Minibinder designs against a Planktothrix DUF306 domain-containing protein

The target was a DUF306 domain-containing protein from Planktothrix.

Target sequence: MKKLLLSLSVASLSILSMINPSMASDALSGTSWKLISWGNEKSTQTPLDETEITLQFENDQISGSSSCNRYFASYTIEDEQLKFGVAGRTQMACPEEIMKQEDQFLSALEKSRTFEINAEGKLQINYKTNQGYGVMIFTPNQPE

Starting binder sequence: MDPATIFEQNRVTTAEEARALYREHREAYKENALQSPEGRRDYLIFQRAFLLTGRALLKEEAQ

Predicted complex (target, then binder):
Amino acid sequence: MKKLLLSLSVASLSILSMINPSMASDALSGTSWKLISWGNEKSTQTPLDETEITLQFENDQISGSSSCNRYFASYTIEDEQLKFGVAGRTQMACPEEIMKQEDQFLSALEKSRTFEINAEGKLQINYKTNQGYGVMIFTPNQPE
Amino acid sequence: MDPATIFEQNRVTTAEEARALYREHREAYKENALQSPEGRRDYLIFQRAFLLTGRALLKEEAQ
């Protein structure tokens, strides 16, 4: 009886944790975002006027526009840690500056490490390159 | 205060009110997240609650 209650108590803690895994481990599932800036304090960039970069989270996958192409990747999230798999994308061709922006974005995604919702309610994703840390800032968007 | 229900309990009715409440409490949740796994979980729940609240309120405002 006591040993079974202790087992139920441990299972209850595990069940409670499992009952709310999407609340803690998947804070981003079902959310949709538009990129408004990326880089570091000395080299902040914004998307080219004629382009849009978007990021939607659903069912352990992300998808959106990377400027020229649509892209898709897996994601994993544990606490504040956020990682993306290698992105697949469509094969449309655009002007060189748009293709460069697309490559910069997908590279930053691949190097992402952590996230938070900042004080303005925007999604901040921190990424790391060989040259140091950068940040992508996203504003809420409508689901596609 | 319970991070899952703080927006409901404060009866926020606009996305601007939700953002103001988020900004008011965020730093405390973030500080607690540095101190324990439970604090980290609460901060994530608070962030998700804010996102869901904002989405629902923006849908209502668009209608």

All structures and effects on binding were predicted, not measured, and may be mistaken.

Design 1. Binder Arg23, in helix 2, was mutated to Glu. The arginine had only grazed target Ala119. The design ranked far lower than the parent sequence, at this point the starting binder, and could not be placed on the target with confidence. So slight a contact hardly explained the drop, but the new negative charge may have been repelled by target Glu116 and Glu120.

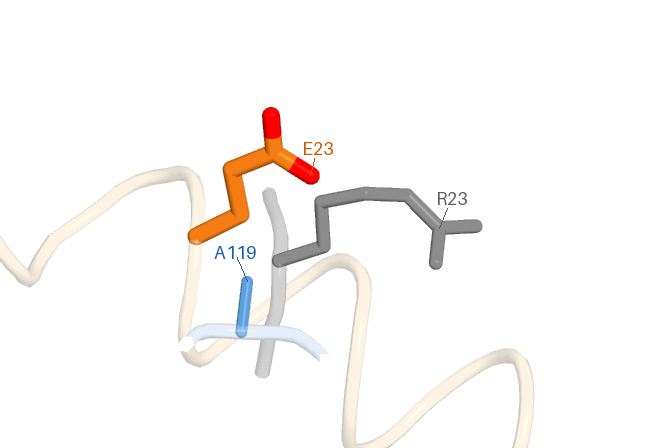
Arg23 to Glu beside target Ala119, with the old side chain in gray, the new one in orange and the target in blue. In every panel, a dashed line is a polar contact in that particular model; the text follows the consensus of the predictions, so the two can differ.

Design 2. The binder mutations were Arg23 to Tyr and, in helix 3, Arg40 to Glu. Arg23 had brushed target Ala119, while Arg40 had formed a salt bridge with target Asp79. The pair came out far behind in the prediction, with no reliable binding mode. Glu40 may have repelled the aspartate, though its effect could not be separated from that of Tyr23.

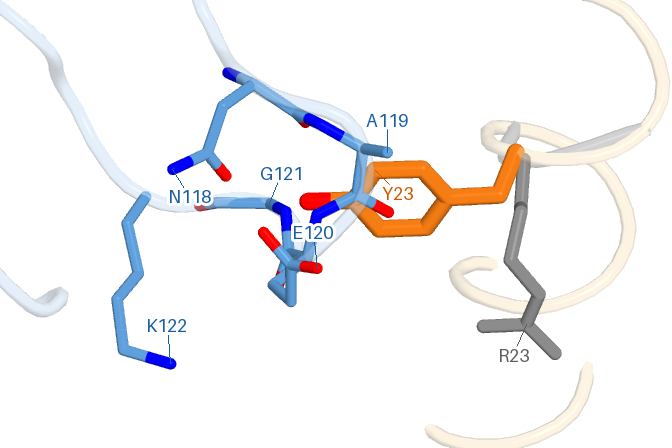
Arg23 to Tyr, laid onto the parent's pose, with target Asn118 through Lys122.

Design 3. In helix 3, Gln47 to Trp replaced a binder residue that lay against target Ile117 and hydrogen bonded to its backbone. This design was expected to be a much weaker binder. No convincing complex emerged, perhaps because the bulky indole did not fit so close to the target strand.

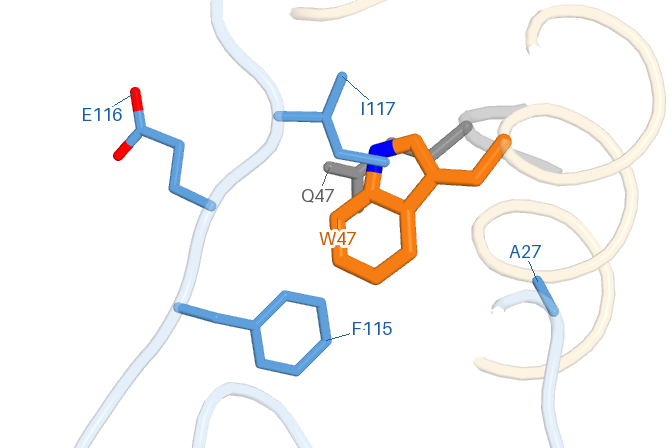
Gln47 to Trp with target Ala27, Phe115, Glu116 and Ile117.

Design 4. Leu44 to Met and Arg48 to Glu were combined in binder helix 3. Leu44 had rested on target Asp79 and Phe115, and Arg48 had hydrogen bonded to the backbone of target Asp26, Ala27 and Ser29. The design ranked far lower, and its position on the target was uncertain. Glutamate cannot donate hydrogen bonds to backbone carbonyls as arginine does, which offered one explanation, although Met44 may also have contributed.

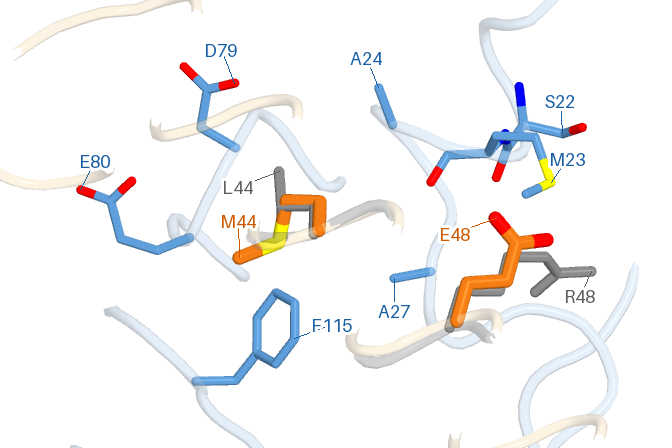
Leu44 to Met and Arg48 to Glu, laid onto the parent's pose, near target Ala27, Asp79 and Phe115.

Design 5. Binder Leu44, which touched target Asp79 and Phe115, was mutated to Arg. The design ranked about level with the parent sequence and was not kept. Arg44 lay against target Asp26 and Ala27 instead, binder Arg55 reached target Pro143, and binder Gln47 lost its hold on target Ile117. The gains and losses may have roughly cancelled.

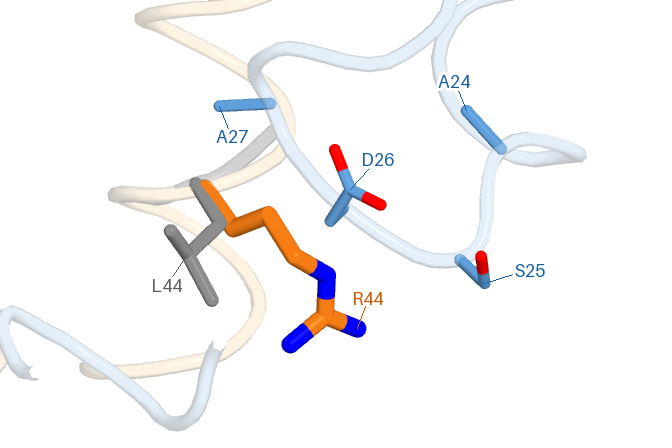
Leu44 to Arg near target Ala24 through Ala27, with the old binder laid onto the new pose.

Design 6. Leu44 to Arg was paired with Arg55 to Gln, farther along binder helix 3. The leucine had contacted target Asp79 and Phe115, and Arg55 had hydrogen bonded to the backbone of target Gly30. This design came out far ahead in the prediction and became the parent sequence. The binder shifted: Arg44 bonded to the backbone of target Ser25, Gln55 kept the Gly30 bond, Arg23 settled on target Ala119, and Gln47 left target Ile117. Comparison with design 5 pointed to Gln55, at least alongside Arg44, suggesting that a shorter, neutral side chain suited this spot.

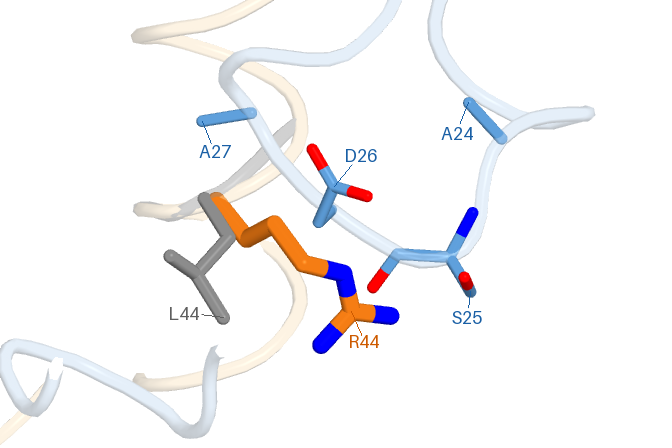
Leu44 to Arg beside target Ser25, Asp26 and Ala27, with the old binder laid onto the new pose.

Design 7. Gly54 to Tyr added a side chain where binder helix 3 had made no steady contact. The result was expected to be a much stronger binder and became the parent sequence. Tyr54 lay against target Pro140, and as the binder moved, its Arg19, Tyr22 and Gln55 gained contacts with target Glu120, Ala119 and Thr31, respectively. Aromatic rings pack well against proline, and this one probably filled space that glycine had left empty.

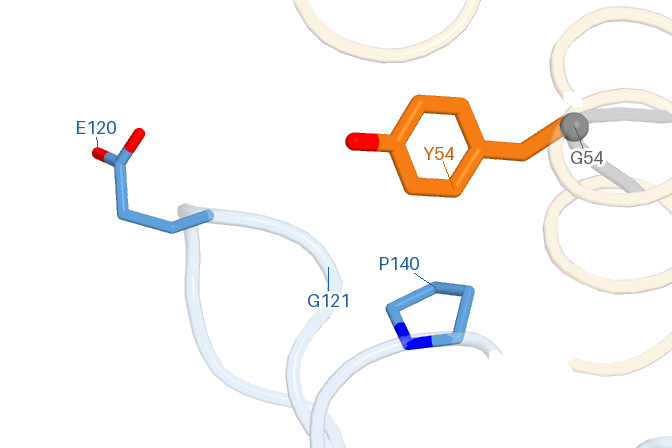
Gly54 to Tyr near target Glu120, Gly121 and Pro140, with the old binder laid onto the new pose.

Design 8. Binder Phe50, in helix 3, was mutated to Trp. Its ring had sat on target Ile117 and Gly121. The design ranked far below the parent sequence and gave no dependable model of the complex. The phenyl ring likely fitted snugly, leaving too little room for an indole.

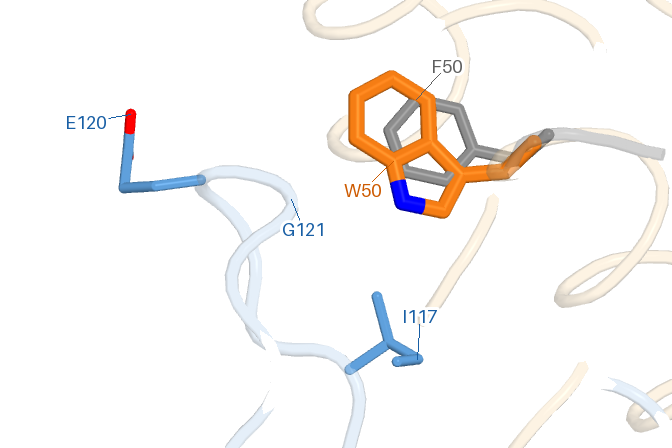
Phe50 to Trp, laid onto the parent's pose, with target Ile117, Glu120 and Gly121.

Design 9. The binder carried Arg19 to Leu in helix 2 and Lys59 to Arg in helix 3. Arg19 had leaned on target Glu120, and Lys59 had skimmed target Gln142 and Pro143. The design ranked higher, and both mutations entered the parent sequence. Leu19 kept the Glu120 contact, while Arg59 found no steady partner. Binder Arg23 gained a hydrogen bond to the backbone of target Ala119, though Tyr22 lost its contact there and Arg44 stopped packing against target Ser25. Leucine may have offered similar packing with less flexibility, but neither mutation was tested alone.

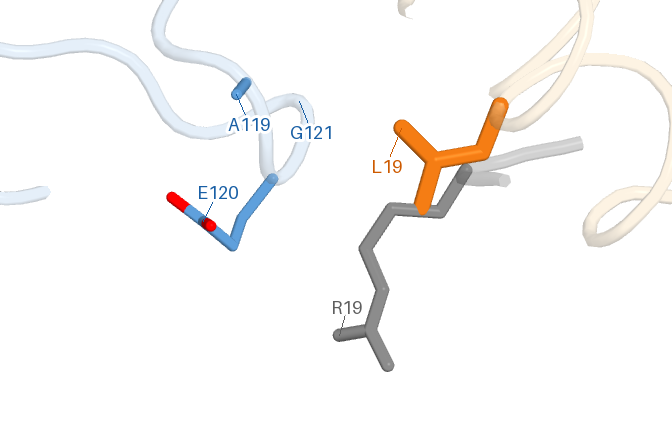
Arg19 to Leu with target Ala119, Glu120 and Gly121.

Design 10. Arg48 to Phe and Gln55 to Ser both altered binder helix 3. Arg48 had bonded to the backbone of target Asp26 and Ser29. Gln55 by now bonded to the backbone of target Ser32 and touched Thr31 and Pro140. A much weaker binder was expected. Phe48 retained only the packing against target Ala27, and Ser55 made no lasting contact. The binder shifted, bringing Arg44 to target Asp79 and Gln47 back to target Ile117. These contacts apparently did not make up for the lost hydrogen bonds, though the blame could not be assigned to one mutation.

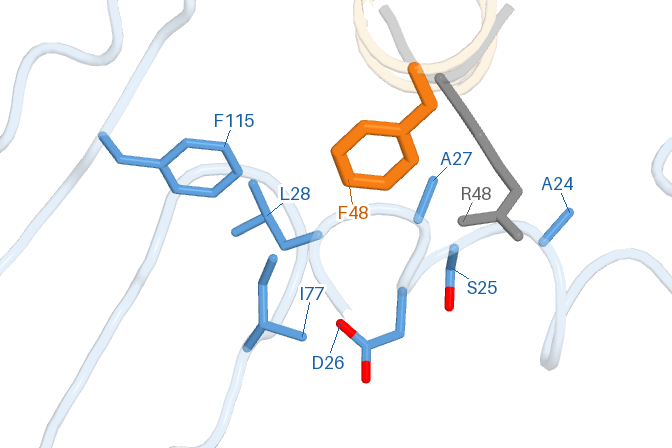
Arg48 to Phe with target Ala24 through Leu28, Ile77 and Phe115.

Design 11. Binder Arg26, in helix 2, was mutated to Leu. It had formed a salt bridge with target Glu116, bonded to the Ile117 backbone and touched Asn118 and Ala119. The design came out about even in the prediction, and the parent sequence stayed. Leu26 kept only the Ala119 contact, so the arginine's polar bonds seemed to add little, possibly because water competed for them.

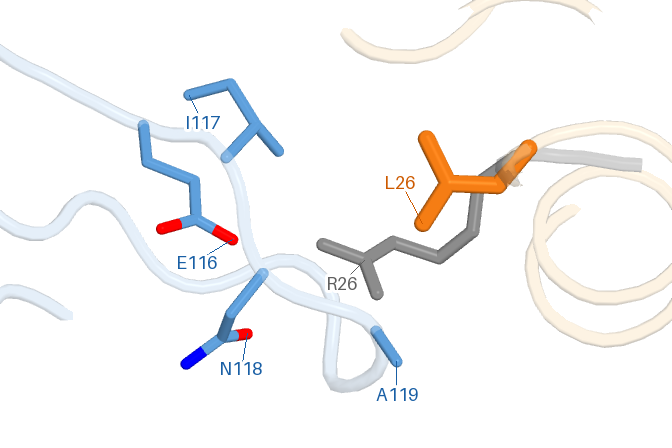
Arg26 to Leu with target Glu116 through Ala119.

Design 12. Gln55 to Lys changed the binder helix 3 residue that touched target Thr31 and Pro140 and bonded to the Ser32 backbone. The prediction put it far behind. Lys55 bonded to the backbone of target Gly30 instead, as the original arginine had. Both long, positive side chains thus fared worse than glutamine, whose amide can donate and accept hydrogen bonds and probably matched this strand better.

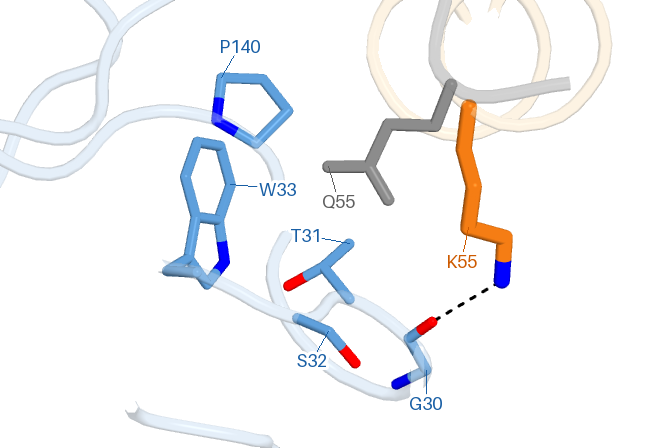
Gln55 to Lys with target Gly30 through Trp33 and Pro140.

Design 13. In binder helix 1, Glu8 to Val replaced a residue with no steady target contact. The ranking was essentially unchanged, and the mutation was not kept. Valine found no partner either, consistent with a position outside the interface.

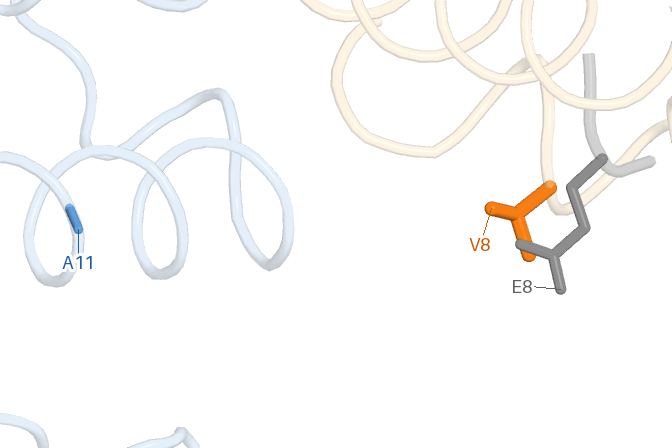
Glu8 to Val with target Ala11.

Design 14. Binder Glu60, near the end of helix 3 and without a regular target partner, was mutated to Ile. The design ranked alongside the parent sequence, which was retained. Ile60 grazed target Leu8 and Ile15, and binder Arg48 gained packing against target Ser29. These contacts were presumably too slight to matter.

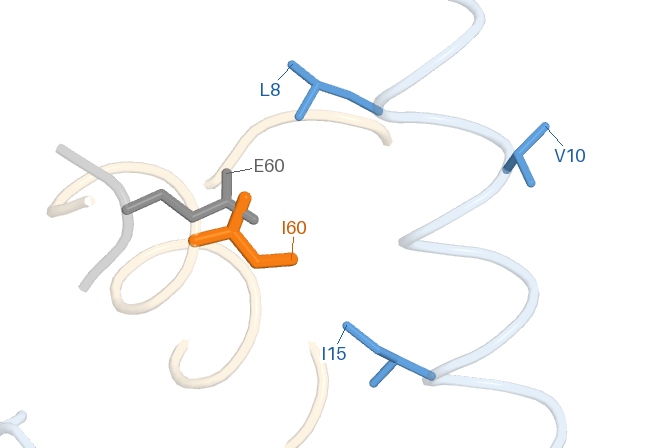
Glu60 to Ile with target Leu8, Val10 and Ile15.

Design 15. Ile45 to Ala shortened a binder helix 3 side chain that had not engaged the target. Predicted binding stayed about the same, as did the parent sequence. Ala45 also made no steady contact, suggesting that bulk was unnecessary here. A salt bridge appeared between binder Arg23 and target Glu120, without evident benefit.

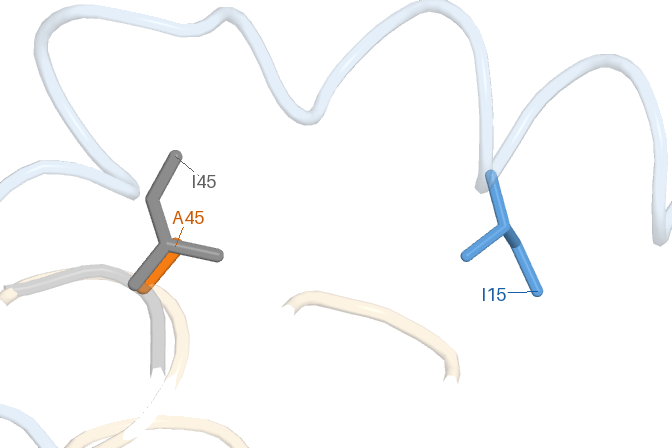
Ile45 to Ala with target Ile15.

Design 16. The mutations were Arg11 to Gly in a binder loop and Ala15 to Ser in helix 2, where neither old residue had a steady target contact. The design came out level and was not carried forward. The new residues also stayed clear of the target, which probably explained the tolerance, although binder Arg48 and Leu52 gained packing against target Ser29 and Gly30, respectively.

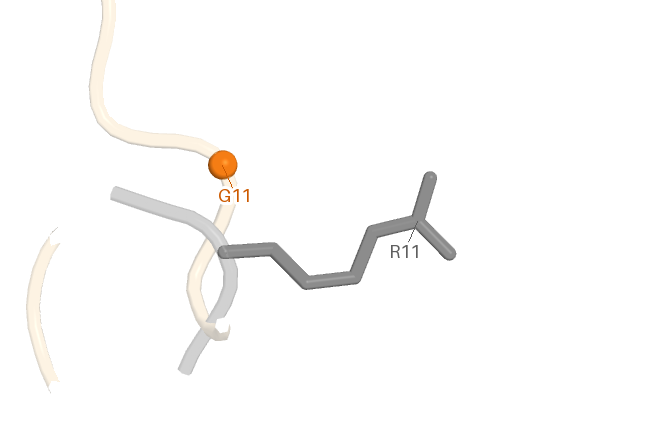
Arg11 to Gly, with no target residue near enough to draw.

Design 17. Arg26 to Leu was combined with Arg48 to Asp. Binder Arg26 had engaged target Glu116 through Ala119, and Arg48 the backbone of target Asp26 and Ser29. The design ranked lower than the parent sequence. Leu26 and Asp48 touched only target Ala119 and Ala27, respectively. The binder moved, gaining the Arg44 and Gln47 contacts seen in design 10, while Tyr54 and Gln55 left target Pro140 and the bond to target Ser32 broke. Since Leu26 alone had been neutral, Asp48 was the likely cause, being short, acidic and unable to donate the backbone hydrogen bonds.

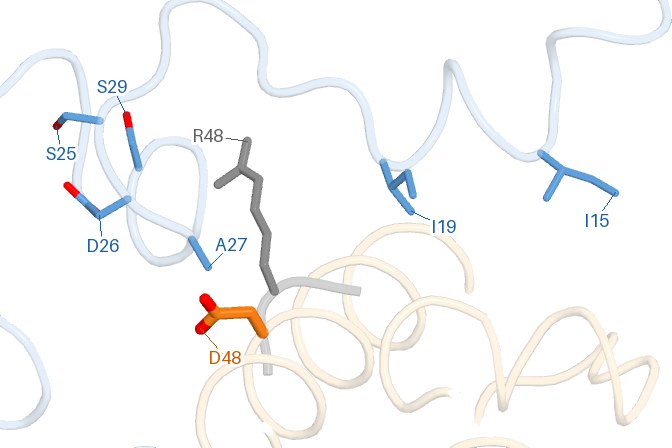
Arg48 to Asp near target Ser25, Asp26, Ala27 and Ser29.

Design 18. The binder carried Arg26 to Ser and, in helix 3, Tyr43 to Lys. Arg26 had contacted target Glu116 through Ala119, whereas Tyr43 had scarcely reached target Glu80. The design ranked about the same and was not adopted. In a shifted pose, Ser26 had no steady contact and binder Lys30 lost its salt bridge to target Glu116. A new salt bridge from Lys43 to target Glu80 and contact between binder Tyr54 and target Gly121 may have compensated, or the lost bonds may have mattered little.

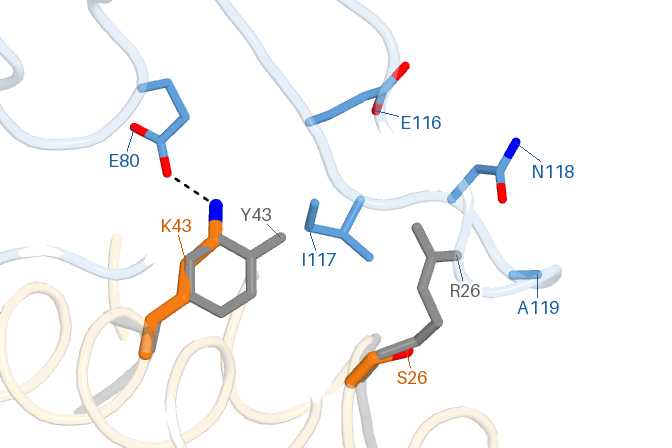
Arg26 to Ser and Tyr43 to Lys with target Glu80 and Glu116 through Ala119.

Design 19. Binder Arg40, the helix 3 residue that formed a salt bridge with target Asp79, was mutated to Asn. The design was expected to bind about as well as the parent sequence and did not replace it. Asn40 still touched Asp79, now joined by binder Arg44. Binder Tyr22 bonded to the backbone of target Asn118, and Tyr43 to target Glu116, which lost its bridge to binder Lys30. A positive charge at position 40 therefore seemed dispensable.

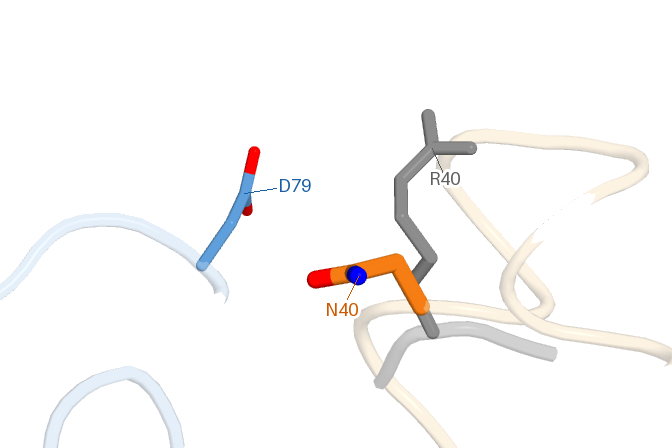
Arg40 to Asn with target Asp79.

Design 9 was the best overall. It carried Arg19 to Leu, Leu44 to Arg, Gly54 to Tyr, Arg55 to Gln and Lys59 to Arg, ranked far higher than the starting binder, and had a confidently predicted interface.

Final binder sequence: MDPATIFEQNRVTTAEEALALYREHREAYKENALQSPEGRRDYRIFQRAFLLTYQALLREEAQ

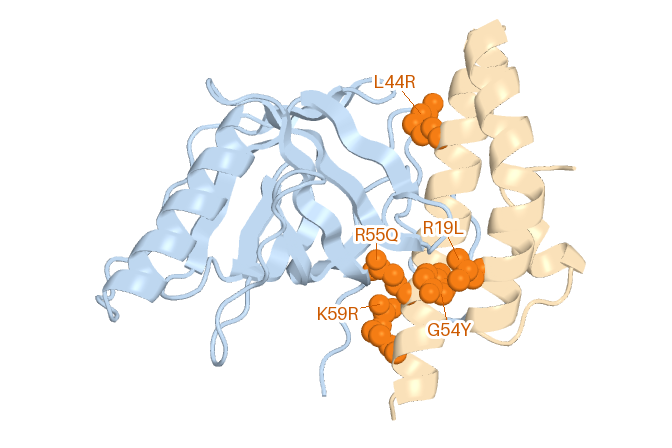
The final complex, with the target in pale blue, the binder in pale orange and the side chains that differ from the start as orange spheres.

The predictions favored a binder whose helix 3 combined close nonpolar packing with hydrogen bonds to the target backbone. The packing came from Phe50 on target Ile117 and Gly121, Leu51 (never varied) on target Thr31, Trp33 and Ile117, and an aromatic Tyr54 on target Pro140. The preferred hydrogen bonding residues were a long donor, Arg48, for target Asp26 and Ser29, and a neutral amide, Gln55, for target Ser32. In helix 2, Tyr22 (also never varied) and Arg23 bonded to the backbone of target Ile117 and Ala119, while Leu19 lay against target Glu120.

The salt bridges from binder positions 26 and 40 could be given up at little predicted cost, and position 44 accepted leucine or arginine. The predictions argued against acidic residues at binder positions 23 and 48, tryptophan at 47 or 50, and a long, positive side chain at 55.